# Fitting a minibinder to the MobB domain

How does a small protein grip a surface where nonpolar side chains lie among charged ones? Covering hydrocarbon is favorable, but stripping water from a charge is costly unless a partner compensates. The molybdopterin-guanine dinucleotide biosynthesis protein B (MobB) domain-containing protein from Eubacteriales poses this problem along a helix and the neighboring strand and loop.

Target sequence: MGYDFVDKKQKVIAVCGVKNSGKTTLLVRLVERLTRLGVKTAVIKHDGHDFACDIPGTDSFQMKEAGAYGTAVFSDNRIFVHKSGTKEREKELIKLFPEADIIFLEGMKESNYPKIEVIRGAVSEQPVSNPEGRFLIVTDRAAEGFEEPSAGLEEINIIAERILKVAGWKKNEQSWQ

Starting minibinder, 78 residues: SSKRVVAILPLTKEQVEELKGESGELIVEHNGNQFLVLYSSVSGYVLAALLENGEILDFYDAKLIEEDGKYEVRVYED

Here is the predicted structure of the unmutated complex.
Amino acid sequence: MGYDFVDKKQKVIAVCGVKNSGKTTLLVRLVERLTRLGVKTAVIKHDGHDFACDIPGTDSFQMKEAGAYGTAVFSDNRIFVHKSGTKEREKELIKLFPEADIIFLEGMKESNYPKIEVIRGAVSEQPVSNPEGRFLIVTDRAAEGFEEPSAGLEEINIIAERILKVAGWKKNEQSWQ
Amino acid sequence: SSKRVVAILPLTKEQVEELKGESGELIVEHNGNQFLVLYSSVSGYVLAALLENGEILDFYDAKLIEEDGKYEVRVYED
């Protein structure tokens, strides 16, 4: 089931929460849902510690271990890029995905990007992100004390539709007086 | 500025139960318009989307009203 949107513009949206709040699980489900709706998504994750995404023993991994500044592997259907560089900011990474309708930033809680905050009651009780730009609380707590609308951790459909609303895919103004 | 109501979607009790059900969704026909209505069982937050021929023309904030045996979704101008 998919929607045909009248006017799509690229939108950058942050998904925030404390460690173990469930933000990665939520984001995977949102990507699945939005993809089925015909929305092309990209995800940029800010990880505060080193990570490994390449598979040991592959050609690209071996070249990286030999000291290559960067590697790229491509086929007809995809590319994989590794690049050393500790100074990259999210704005430069966003430029890698000009074809994406929505770019999610996992993290960036201090920013004023439009954002969702995930609150799992077992892990935290109060929002921790910059309230500027925050448009939805996703939580398993009863909805009280939040200025923003809220939705449940498993309520993927309404969360996805709220995201589409914030993305500004709207009807022409001539539909109003 | 204050939000005004741009549509009132009457619902049956069965439609309210469907809306609050597992999917949290309901398609409502009213006065020649088709709306997709979404509901959060956690918060009571409601979102409405105006549809035309399977296309989303716009999204609206909304509220579910359950008073005196009457059920409706009020759709607000953004």

Each trial alters the parent sequence, meaning the best design so far. All structures and all gains or losses in binding are computed predictions, with no measurement to confirm them.

## 1. L47F+D61V

With L47F+D61V, the modelled interaction gets much weaker. In the parent sequence, Leu47 on strand 4 rests against target Ile158, Glu161, Arg162 and Lys165, while Asp61 on the binder's strand 5 forms a salt bridge with that arginine. The variant cannot be placed reliably. Crowding by the ring and loss of the charge pair are both plausible causes.

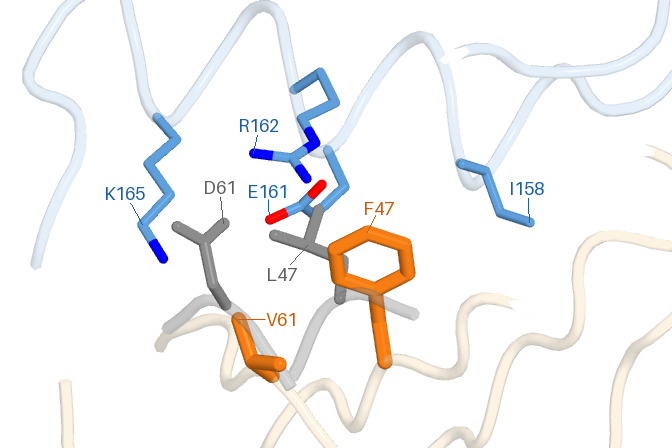
L47F+D61V beside target Ile158, Glu161, Arg162 and Lys165, with old side chains gray, new ones orange and target residues blue. These views use one predicted model apiece and draw its polar contacts as dashes; the description keeps to bonds found in a majority of the models.

## 2. Y39F+L47N

Y39F+L47N is predicted to bind much more weakly, and no dependable complex emerges. Binder Tyr39, on strand 3, only grazes target Ile158, whereas the leucine lies well within the interface. Putting a polar amide against hydrocarbon is the likelier problem, although the lost tyrosine hydroxyl may contribute.

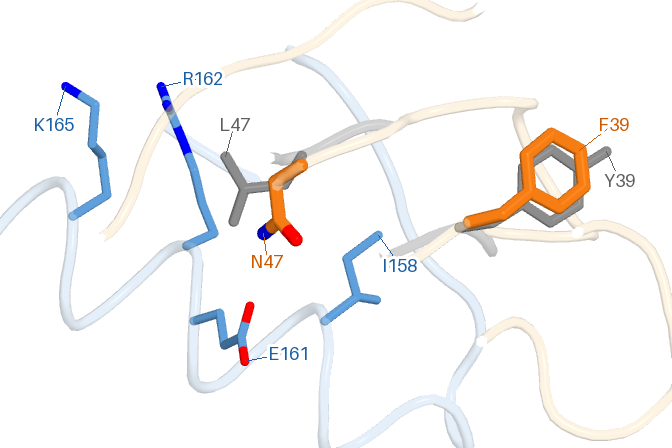
Y39F+L47N with target Ile158, Glu161, Arg162 and Lys165.

## 3. E25Y+S41W

E25Y+S41W is inferior by the score. Binder Glu25, on strand 2, hydrogen-bonds to target Asn157, but tyrosine finds no lasting partner. At binder loop position 41, tryptophan preserves hydrogen bonding to target Glu155, though the neighboring Ser40 loses touch with target Ala151. A new hydrogen bond from binder Tyr45 to target Arg162 apparently fails to compensate.

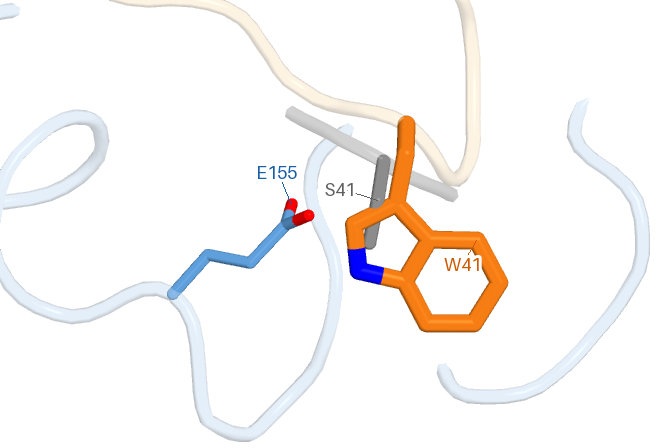
S41W beside target Glu155.

## 4. N33K+E55V

With N33K+E55V, the modelled interaction gets stronger. Neither original residue engages the target consistently. Now binder Lys33, on strand 3, meets target Trp176, and binder Val55, on strand 5, meets target Tyr3 and Asp4. Laying hydrocarbon against aromatic rings may help, as may removing a negative charge near an aspartate. Both replacements enter the parent sequence, their separate contributions unknown.

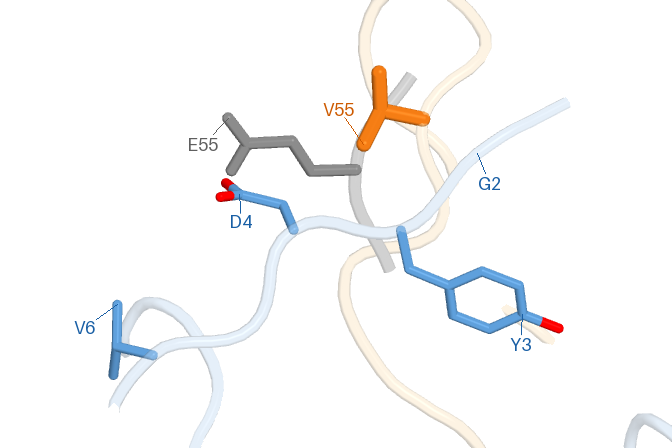
E55V with target Gly2, Tyr3, Asp4 and Val6.

## 5. I56G+D58Y

The strand 5 pair I56G+D58Y is predicted to bind more weakly. Binder Ile56 contacts target Met1 and Tyr3 and shares a backbone hydrogen bond with target Gly2; glycine keeps only a faint contact with the tyrosine. Binder position 58 exchanges target Lys171 for Glu173. Glycine offers little surface and tends to loosen strands, which could explain the decline.

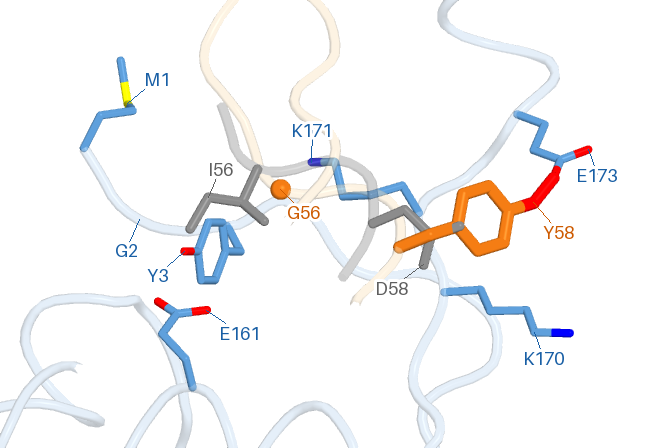
I56G+D58Y among target Met1, Gly2, Tyr3, Lys171 and Glu173.

## 6. L38Q+V55I

L38Q+V55I is far inferior by the score. Binder Leu38, on strand 3, lies against target Asn157, Ile158 and Glu161, and glutamine holds none of these contacts. Binder Ile55 merely brushes target Asp4, and binder Glu25 loses its hydrogen bond. The loss of leucine's nonpolar fit against the helix probably matters, though it is not tested alone.

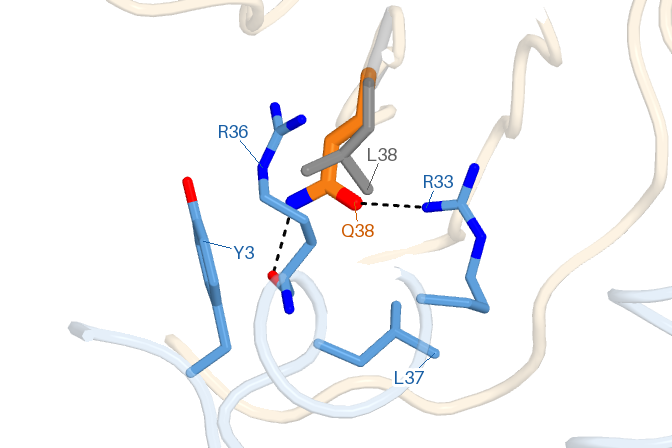
L38Q, with the old binder overlaid on the new pose, near target Tyr3, Arg33, Arg36 and Leu37.

## 7. S41K+L47R

After S41K+L47R, the modelled interaction gets much weaker. Binder Arg47 gains a salt bridge to target Glu161, but gives up target Ile158 and brings its positive charge near target Lys165. Binder Lys41 retains only the backbone hydrogen bond to target Glu155, and the whole binder shifts. The result suggests that a new salt bridge need not repay the contacts lost around it.

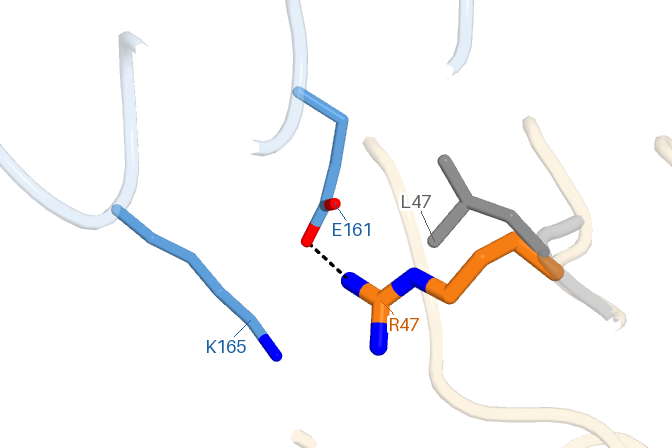
L47R beside target Glu161 and Lys165.

## 8. Y45E+Y60F

Y45E+Y60F is predicted to bind more weakly. Binder Tyr45, on strand 4, spans target Pro149, Ile158 and Arg162, while glutamate reaches only the proline. On the binder's strand 5, position 60 trades contact with target Trp176 for a glancing approach to target Lys165. Reduced packing at either position could be responsible.

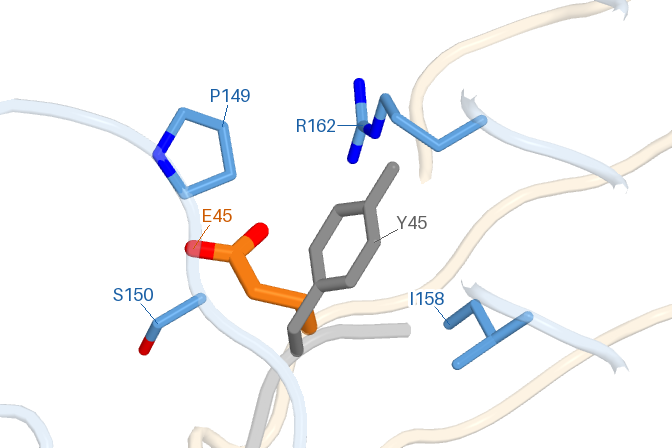
Y45E with target Pro149, Ser150, Ile158 and Arg162.

## 9. Y45A

The single replacement Y45A is far inferior by the score, leaving the binder's placement uncertain. Here the loss belongs to one position. A methyl group presumably cannot fill the space that the ring occupies between target Pro149, Ile158 and Arg162.

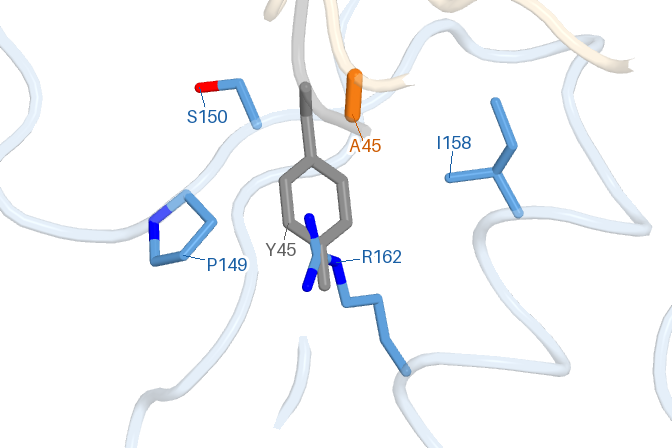
Y45A beside target Pro149, Ser150, Ile158 and Arg162.

## 10. A49S+L57I

A49S+L57I is predicted to bind more tightly. Binder Ala49, on strand 4, has no regular partner, but serine adds a hydroxyl that hydrogen-bonds to target Glu161. Binder position 57, on strand 5, stays in marginal contact with target Lys171 and now also skims Lys170. Satisfying a carboxylate with little added bulk may explain the gain, despite some contacts lost elsewhere. Both replacements are carried forward.

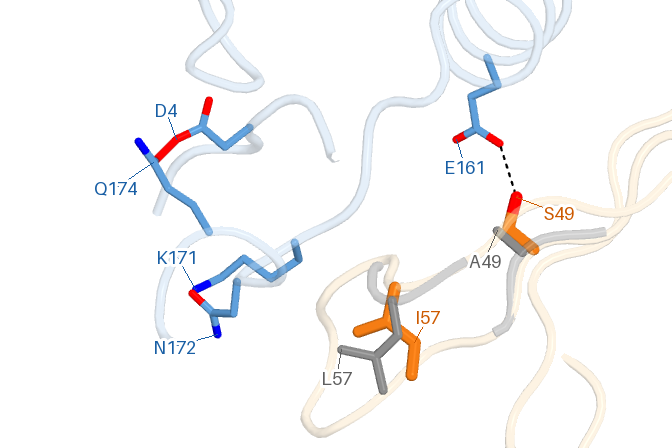
A49S+L57I with target Asp4, Glu161, Lys171, Asn172 and Gln174.

## 11. S40T+I56M

With S40T+I56M, the modelled interaction gets much weaker. Binder Thr40, on strand 3, keeps serine's contact with target Ala151 and hydrogen bond to target Glu155. Binder Met56 settles against target Leu37 and Glu161, where isoleucine makes only light contacts. These contacts do not explain the loss.

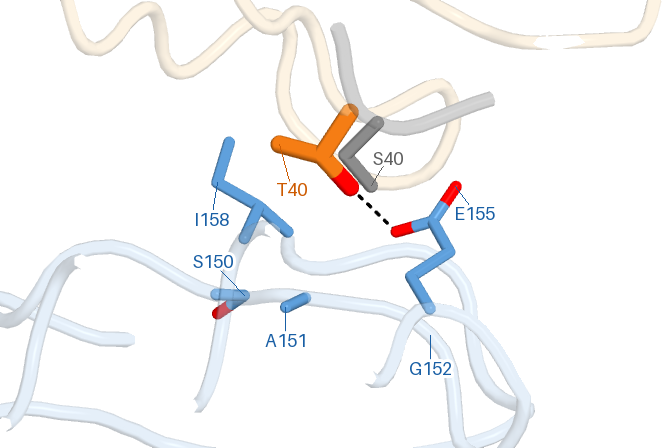
S40T among target Ser150, Ala151, Gly152, Glu155 and Ile158.

## 12. Y45M+F59E

Y45M+F59E is predicted to bind much more weakly, with no trustworthy bound arrangement. In the parent sequence, Phe59 on strand 5 covers target Glu161, Leu164 and Lys165. Glutamate would put a charge beside a leucine and another carboxylate, while methionine at binder position 45 lacks tyrosine's flat face. Either could hurt.

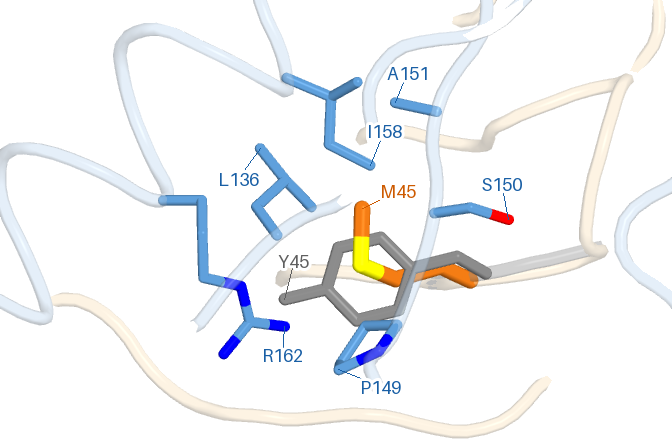
Y45M with target Leu136, Pro149, Ile158 and Arg162.

## 13. S40N+F59D

S40N+F59D is far inferior by the score, and its contacts cannot be read reliably. Asparagine may be too large for serine's place beside target Ala151 and Glu155. Aspartate, like glutamate, seems a poor substitute for phenylalanine next to target Leu164, but neither acid is tested alone.

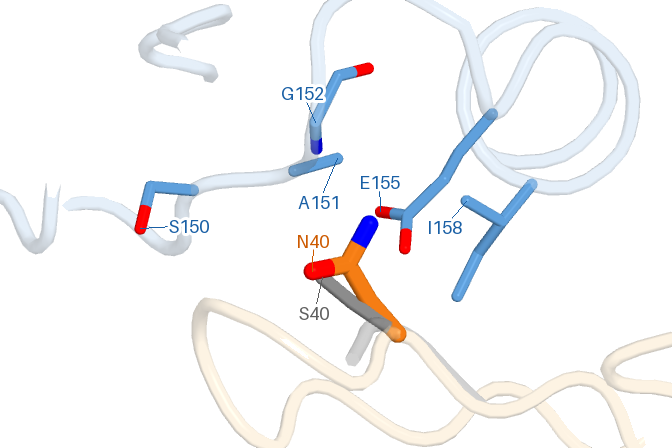
S40N, with the variant overlaid on the earlier pose, near target Ser150, Ala151, Gly152, Glu155 and Ile158.

## 14. Y45N

With Y45N alone, the modelled interaction gets much weaker and the binder has no well-defined position. The short polar amide probably cannot reproduce the ring's coverage of target Pro149, Ile158 and Arg162. Polarity is unlikely to be the whole explanation, since the variant with the longer glutamate suffers less.

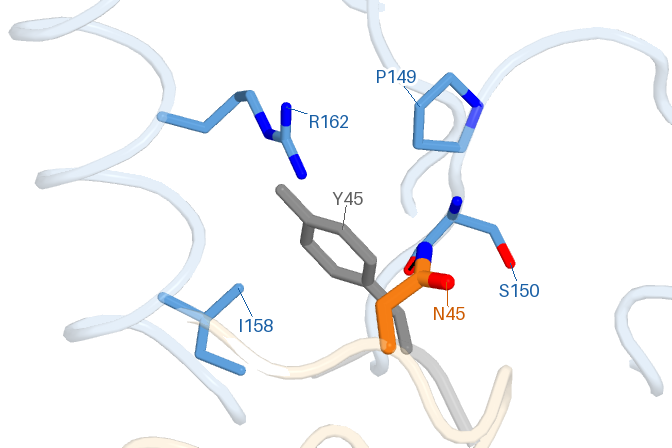
Y45N beside target Pro149, Ser150, Ile158 and Arg162.

## 15. E25I+Y39D

E25I+Y39D is predicted to bind much more weakly and yields no reliable complex. In the current parent sequence, Glu25 only grazes target Asn157, and binder Tyr39 only skims target Glu155 and Ile158. Such light contacts do not explain the result. Aspartate might destabilize strand 3 or repel the nearby target glutamate.

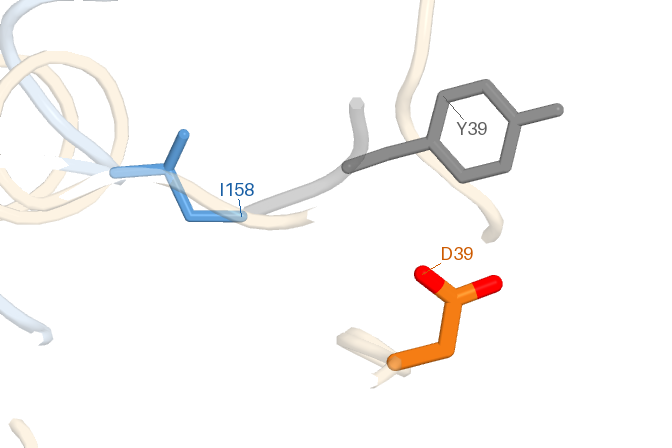
Y39D, with the variant overlaid on the earlier pose, beside target Ile158.

## 16. F59I

F59I is superior by the score. Isoleucine keeps phenylalanine's contacts with target Glu161, Leu164 and Lys165 and adds target Trp169. Binder Glu25 regains its hydrogen bond to target Asn157, and binder Ile56 closes against target Glu161. The compact, branched side chain appears to fit this end of the helix better, and it joins the parent sequence.

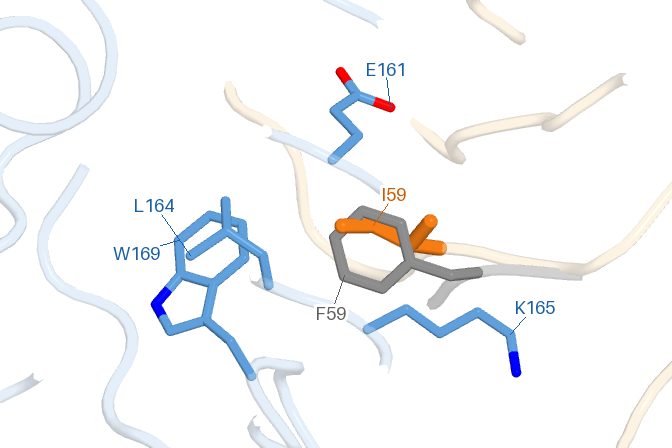
F59I with target Glu161, Leu164, Lys165 and Trp169.

## 17. Y45F+I59L

Y45F+I59L is predicted to bind more weakly. Binder Phe45 retains tyrosine's partners and adds target Leu136, whereas binder Leu59 loses target Trp169. The altered branching may be the cause, but the missing hydroxyl cannot be excluded.

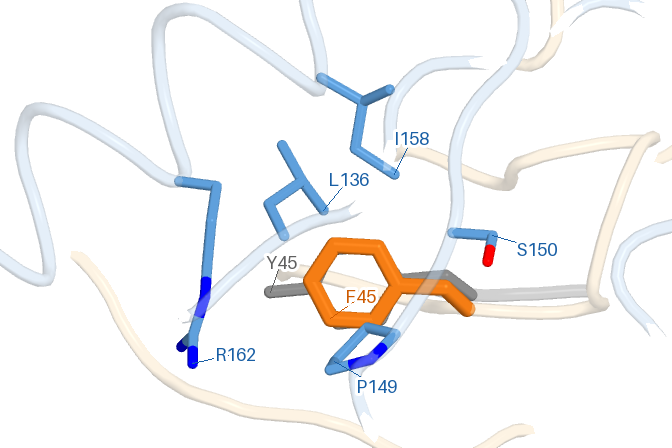
Y45F among target Leu136, Pro149, Ser150, Ile158 and Arg162.

## What the target asks of a binder

The best design comes from trial 16 and carries N33K+A49S+E55V+L57I+F59I. It is predicted to bind much more tightly than the starting design, with a confidently modelled interface.

Final sequence: SSKRVVAILPLTKEQVEELKGESGELIVEHNGKQFLVLYSSVSGYVLASLLENGVIIDIYDAKLIEEDGKYEVRVYED

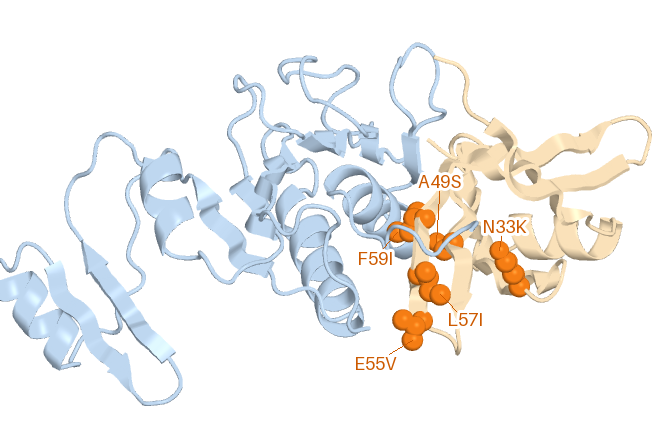
The final complex, with the target pale blue, the binder pale orange and side chains that differ from the start as orange spheres.

The predictions favor a largely nonpolar binder face along the target helix: leucines at 38 and 47 and tyrosine at 45 around target Ile158, with isoleucine at 59 against target Leu164 and Trp169. The evidence is cleanest for binder positions 45 and 59, where single replacements are tested.

Around this core, they favor small hydrogen-bond donors, with binder Ser40 and Ser41 meeting target Glu155 and binder Ser49 meeting target Glu161. Acids answer the positive charges: binder Asp61 pairs with target Arg162 and Lys165, and binder Asp78 with that same lysine. Binder Lys33 and Val55 are retained, but their contacts with the target's ends do not persist in the final model, so their role is less certain.

The predictions argue against short side chains at binder position 45. On the less direct evidence of paired replacements, they also disfavor polar or charged residues at 38, 47 and 59, larger residues at 40 and 41, aspartate at 39 and glycine at 56.